# Nanobody design against a Saprospiraceae fibronectin type III domain

The target was a fibronectin type III domain-containing protein from a Saprospiraceae bacterium.

Target sequence: MKQFIIILLCSMHLNAWSIDPPKNVTAVEVTTTTALIIWDEVDQYCNYLLRYRIRISPGVYAEWEPWQNYNGGQFNSHLFENLEPATFYQYEIFTSIRKENSQIVTNWFETK

Starting nanobody, numbered sequentially along the chain: EVQLVESGGGLVQAGGSLRLSCVASGITFGIGPNAWYRQPPGNERDWVATITSTRTYYADSVKGRFTVSRDNAKNTLYLQMNSLEPEDTATYYCWDGRRDIWGQGTLVTVSS

Computed backbone of the complex, before any changes:
Amino acid sequence: MKQFIIILLCSMHLNAWSIDPPKNVTAVEVTTTTALIIWDEVDQYCNYLLRYRIRISPGVYAEWEPWQNYNGGQFNSHLFENLEPATFYQYEIFTSIRKENSQIVTNWFETK
Amino acid sequence: EVQLVESGGGLVQAGGSLRLSCVASGITFGIGPNAWYRQPPGNERDWVATITSTRTYYADSVKGRFTVSRDNAKNTLYLQMNSLEPEDTATYYCWDGRRDIWGQGTLVTVSS
């Protein structure tokens, strides 16, 4: 019993498995200057890292804003603030546990 | 009814300066981003500069030489071009991000 449990725990510590990316990531409650990003709630504690960039004209994006680190747990949302009105934004999010990162999810929204 | 009209283009010697204007009618500048693009003869249209409510952005090729500004009371976008080089020769276009519309362009020719 204990040896079986130990073997399962050791196999789960292999760096070969990947962390699932956040699912169903979308922007809600978009205002002229804010956007609330939401994703599916998870049962485990992990970090979520988010960043955005402004589309400054067709086909041109500004540099990425710094990553914002968000500890997940029960919280599955993040508020982007101080945005420009009537503007397209691209954003990225991924899940991080220890030194392991998920694939990045990329999406867009337009402020009002 | 809505249109953007560029002006101020012309022939100038290298090292010279020009100021381009773009007057909007049927819309109001200052809500979304506004930008300048240019199309050199026989080439694709390239981004030059963008102004938002809080910031300005420049292509690397024009940084330190060009300045974008806008006067929302006059509903006008400006491009001050200093230290002009022959490779700045192009048709310059004004863009409004809220309506995603373009002007018809103004030609700038820089002679060596």

All structures and binding effects described here were inferred by computation, not observed experimentally.

## 1. Y57W and G97F

The predicted effect of Y57W (CDR2) with G97F (CDR3) was neutral, so the starting design remained the template. The larger Trp57 kept tyrosine's packing against target Ile56 and Ala62 and also reached Ile54. Phe97 met target Ala86, Thr87 and Phe88, where glycine had made no steady contact. Binder Tyr37 lost its hydrogen bond to the backbone of target Pro58, possibly offsetting these gains.

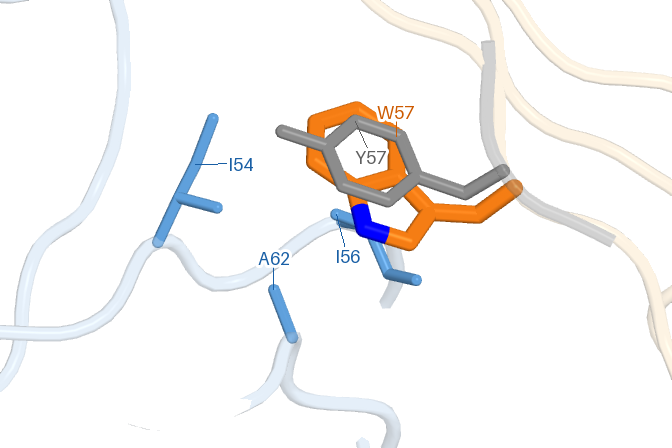
Y57W (old side chain gray, new orange) beside target Ile54, Ile56 and Ala62 (blue). Only one of the repeated predictions is pictured each time, with dashes for its possible hydrogen bonds; the text counts only contacts that most of the models share.

## 2. I31V and G97F

Combining I31V (CDR1) with G97F underperformed in silico. Ile31 had grazed target Pro85 and Ala86, whereas the shorter valine grazed only Pro85. Phe97 lay against target Arg55, Ala86 and Thr87. These contacts did not clearly explain the decline.

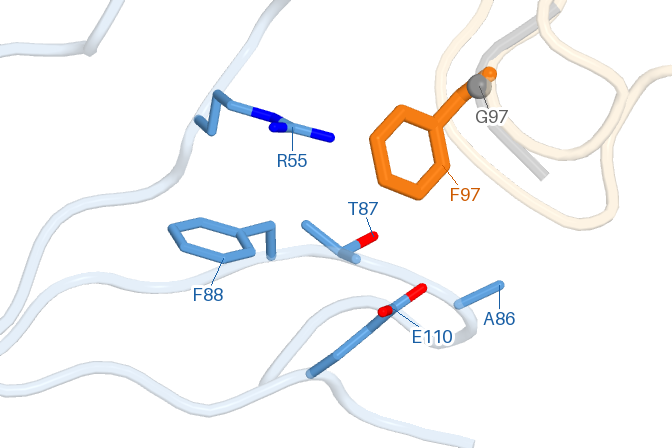
G97F near target Arg55, Ala86, Thr87 and Phe88.

## 3. G32R and Y57I

G32R (CDR1) with Y57I had a strongly negative predicted effect. No reliable complex was modelled. Gly32 had sat close to target Pro85 and Ala86, perhaps leaving no room for arginine, while isoleucine removed the ring that had rested on target Ile56 and Ala62.

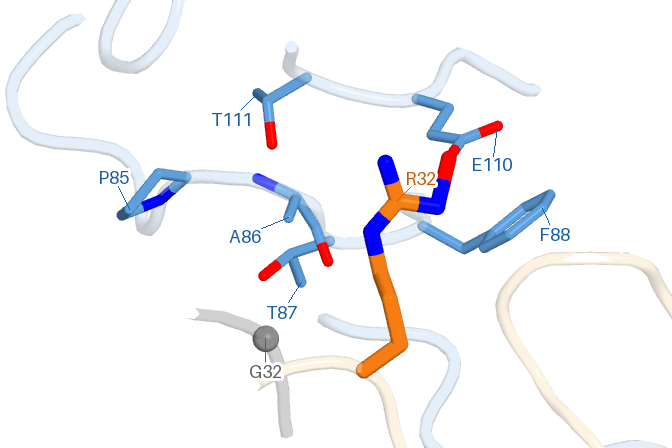
G32R near target Pro85, Ala86 and Thr87.

## 4. T50Y and W95L

The candidate carrying T50Y (CDR2) and W95L (CDR3) underperformed in silico, and its placement was uncertain. Thr50 had packed against target Ile56 and hydrogen-bonded to its backbone, and Trp95 had covered target Ser57 and Pro58. Tyrosine may have crowded the first site, or leucine underfilled the second.

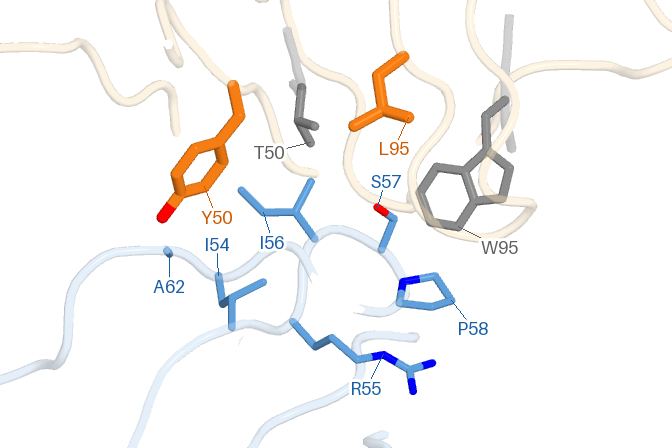
T50Y and W95L beside target Ile56, Ser57 and Pro58.

## 5. P33L and Y57W

With P33L (CDR1) and Y57W, the candidate outperformed the template in silico and replaced it. Pro33 had only brushed target Ile56, Ala86 and Thr87, but leucine packed against Ile54, Ile56, Glu84 and Thr87. Trp57 again added target Ile54, and framework Trp47 gained contact with target Ser57.

Better burial of the target's isoleucines plausibly outweighed the loss of hydrogen bonds from binder Tyr37 to target Pro58, and from binder Thr52 and the Ser53 backbone to target Glu84. Candidate 1's neutral result hinted that Leu33 mattered, although it was not tested alone.

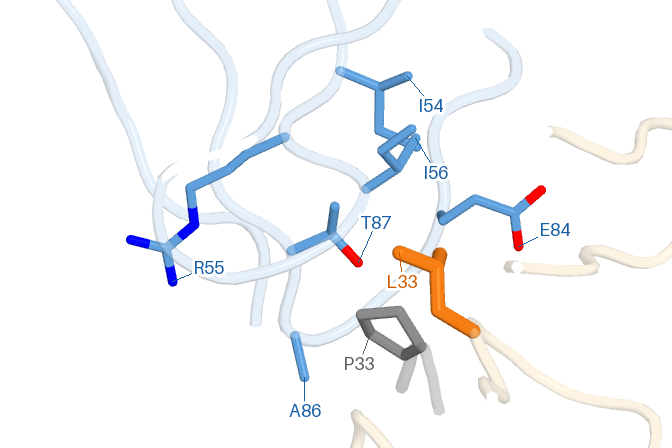
P33L among target Ile54, Ile56, Glu84 and Thr87.

## 6. T50V and T52S

The predicted effect of T50V and T52S, both in CDR2, was positive, and this candidate became the template. Valine gave up threonine's hydrogen bond to the backbone of target Ile56 but kept the packing, a reasonable match for a nonpolar neighbor. Ser52 stayed against target Glu84, to which binder Ser53 now hydrogen-bonded through backbone and side chain. The smaller serine may have let the loop settle around the carboxylate. Binder Leu33 lost contact with target Ile56 and Glu84.

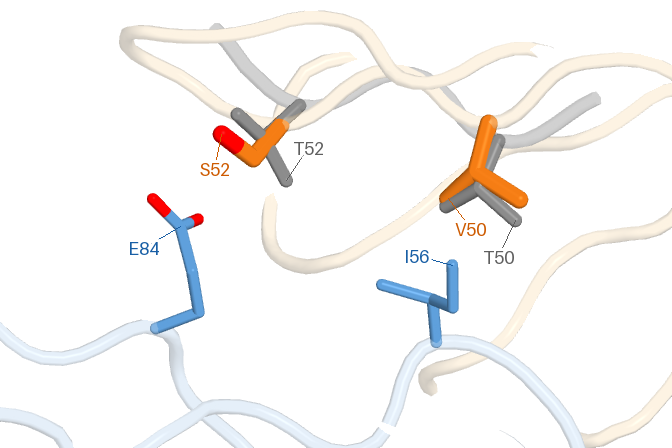
T50V and T52S beside target Ile56 and Glu84.

## 7. S52D and G97V

S52D with G97V underperformed badly in silico, yielding no dependable binding geometry. Aspartate put a negative charge where Ser52 had touched target Glu84, making repulsion plausible. Valine also added branched bulk where Gly97 had skimmed target Ala86.

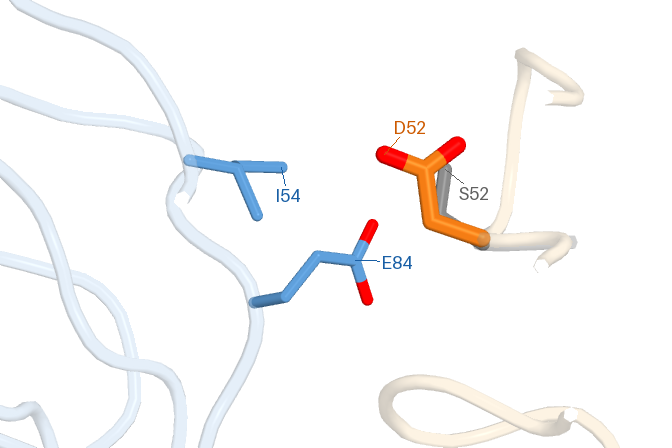
S52D near target Ile54 and Glu84.

## 8. L33P and S53T

For L33P with S53T (CDR2), the predicted effect was strongly negative. The binder could not be placed confidently. Proline removed the leucine that had packed against target Ile54 and Thr87, and threonine's extra methyl may have disturbed the hydrogen bonding from binder position 53 to target Glu84. Since the starting design had tolerated Pro33, the reversion alone was an incomplete explanation.

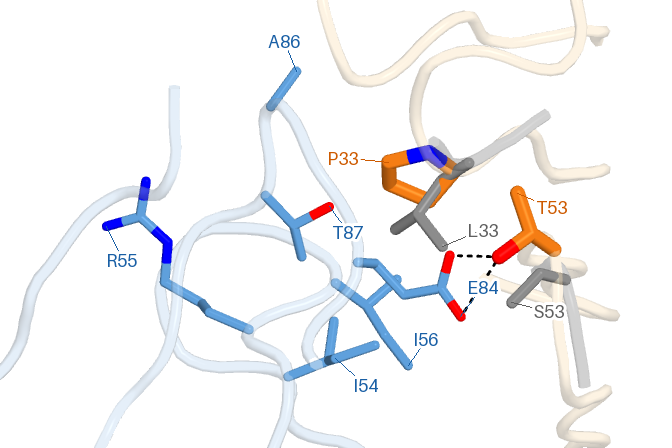
L33P and S53T near target Ile54, Glu84 and Thr87.

## 9. S53N and G97D

Pairing S53N with G97D underperformed the template in silico. Asn53 kept the backbone hydrogen bond to target Glu84 but lost serine's side-chain bond. Asp97 formed a salt bridge with target Arg55, binder Ser52 and Thr54 gained hydrogen bonds to Glu84, and binder Leu33 regained target Ile56. The new polar contacts may not have repaid the cost of shedding water, though the contacts alone left the result unexplained.

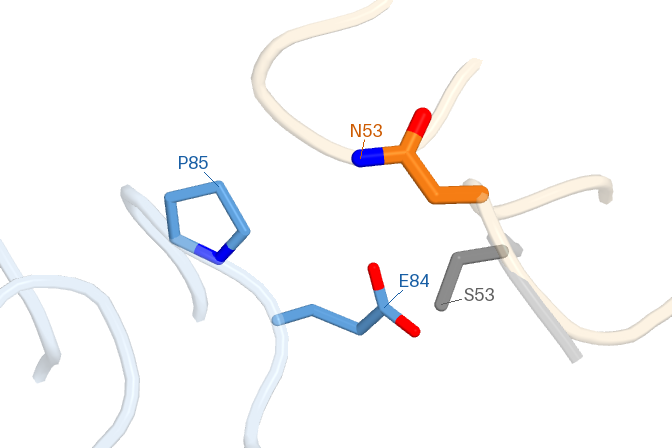
S53N beside target Glu84 and Pro85.

## 10. I31L and R55H

I31L with R55H (CDR2) performed on a par with the template in silico and was not carried forward. Leu31 only grazed target Pro85, against which isoleucine had packed. His55 lost arginine's salt bridge to target Glu65 and found no steady partner, suggesting that neither contact was essential.

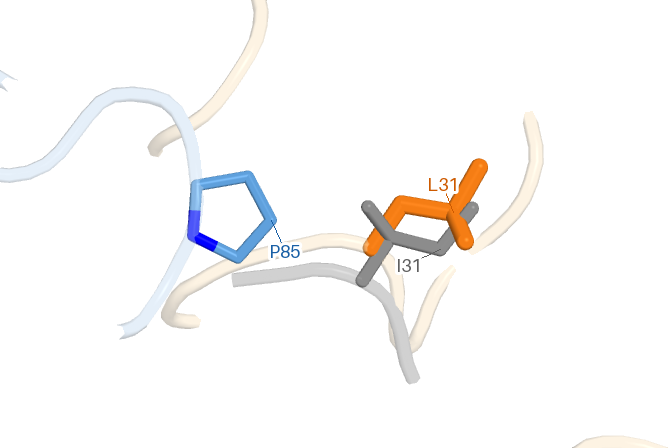
I31L beside target Pro85.

## 11. G32L and R98M

G32L and R98M (CDR3) together had a large negative predicted effect. No convincing arrangement of the complex emerged. Leucine added bulk where Gly32 had lightly touched target Glu84 and Pro85, and methionine removed the charge of Arg98, which had rested on target Ala86. As in candidate 3, crowding at binder position 32 was a possible cause.

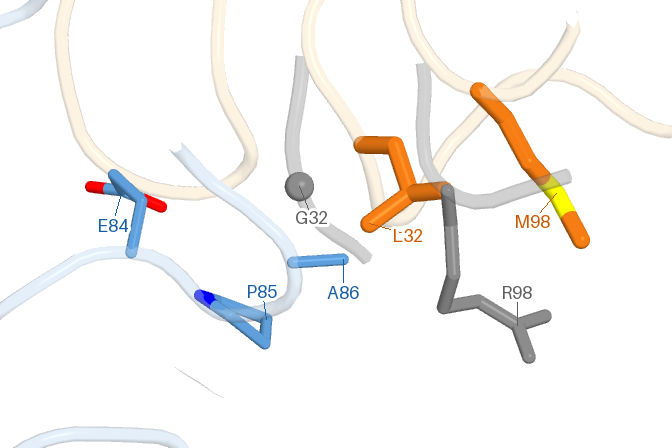
G32L and R98M near target Glu84, Pro85 and Ala86.

## 12. S52N and T54Y

The CDR2 pair S52N and T54Y underperformed by a wide margin in silico. Asn52 still packed against target Glu84, Tyr54 added only a glancing contact with target Asn82, and the backbone of binder Gly32 gained a hydrogen bond to Glu84. Nothing in these contacts accounted for so large a drop.

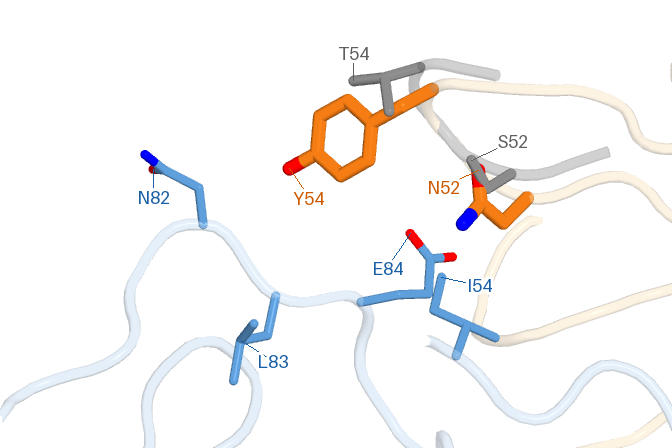
S52N and T54Y near target Asn82 and Glu84.

## 13. S52V and G97V

The predicted effect was sharply negative for S52V with G97V, and the binding mode was unresolved. Val52 offered no hydroxyl beside target Glu84, although it resembled the previously tolerated threonine in shape. Val97, replacing the glycine near target Ala86, was shared with candidate 7 and could have caused both declines.

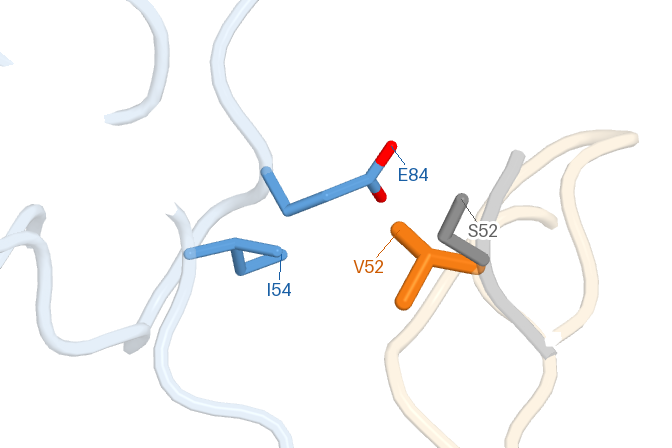
S52V laid onto the template's pose, near target Ile54 and Glu84.

## 14. R55Y and R98E

R55Y with R98E greatly underperformed in silico. Tyr55 exchanged the salt bridge to target Glu65 for a hydrogen bond and packing, while Glu98 stayed against target Ala86. Because candidate 10 had lost that bridge harmlessly, the charge reversal at binder position 98 was a plausible cause, though tyrosine's bulk could not be excluded.

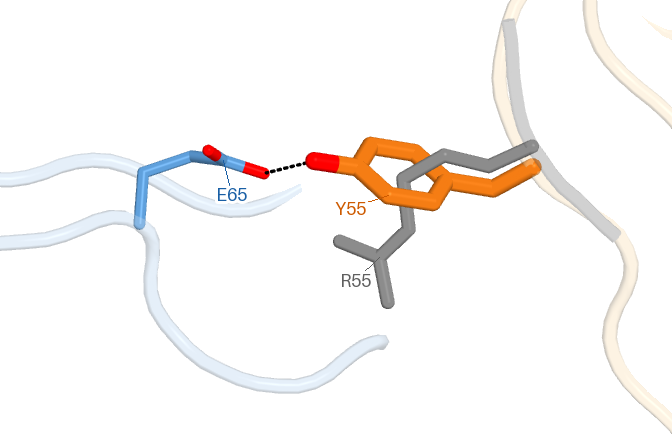
R55Y beside target Glu65.

## 15. G32A and L33I

Two conservative CDR1 substitutions, G32A and L33I, had a strongly negative predicted effect. The model gave no trustworthy pose. Even a methyl may have been too much near target Glu84 and Pro85, or the loop may have needed glycine's backbone freedom. Isoleucine's earlier branching could also have spoiled leucine's fit against target Ile54 and Thr87.

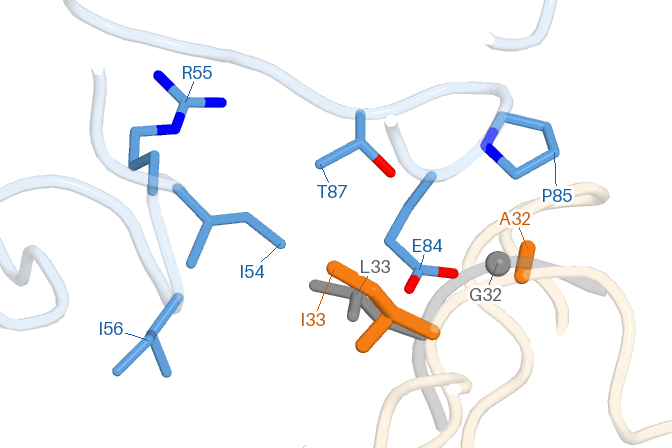
L33I and G32A near target Ile54, Glu84, Pro85 and Thr87.

## 16. L33F and G97K

The candidate with L33F and G97K underperformed severely in silico and could not be positioned with confidence. Phenylalanine may have been too large for leucine's site on target Ile54 and Thr87. Lysine, replacing the glycine near target Ala86, may have been repelled by target Arg55.

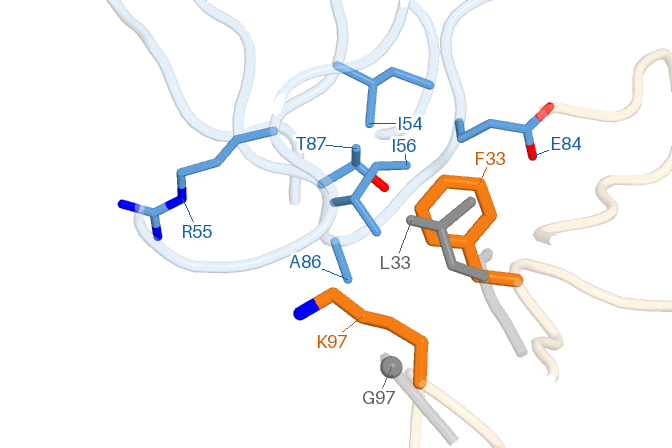
L33F and G97K near target Ile54, Arg55, Ala86 and Thr87.

## What the predictions favored

Candidate 6, carrying P33L, T50V, T52S and Y57W, was the best overall. It far outperformed the starting design in silico, with a confidently modelled interface.

Final sequence: EVQLVESGGGLVQAGGSLRLSCVASGITFGIGLNAWYRQPPGNERDWVAVISSTRTWYADSVKGRFTVSRDNAKNTLYLQMNSLEPEDTATYYCWDGRRDIWGQGTLVTVSS

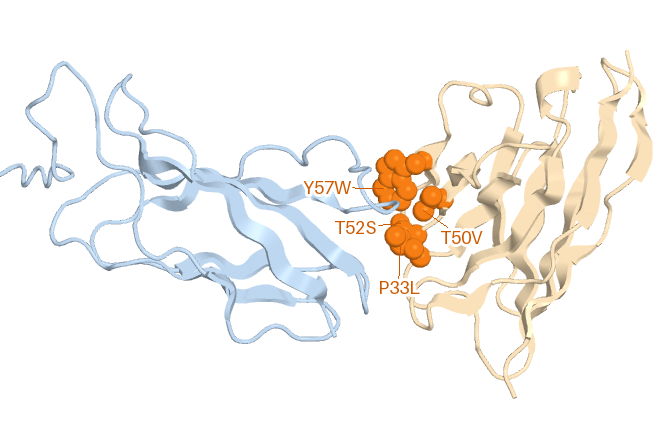
The final complex, with the target pale blue, the binder pale orange and the substituted side chains as orange spheres.

The predictions favored nonpolar cover for target Ile54 and Ile56, supplied by binder Leu33, Val50 and Trp57. Framework Trp47 extended this cover to target Val60, and Tyr37 hydrogen-bonded to target Ser57. Beside target Glu84, small hydroxyl side chains at binder positions 52 and 53 did best. At the edges, binder Ile31 met target Pro85 and Arg98 met target Ala86, while the salt bridge from binder Arg55 to target Glu65 appeared dispensable.

On the binder, the predictions argued against replacing Gly32, Leu33 or Arg98, putting a large ring at position 50, or using acidic, amide or purely nonpolar residues at position 52. No candidate that replaced Gly97 brought a gain, even with added contacts. Because substitutions always came in pairs, these single-position preferences remained inferences.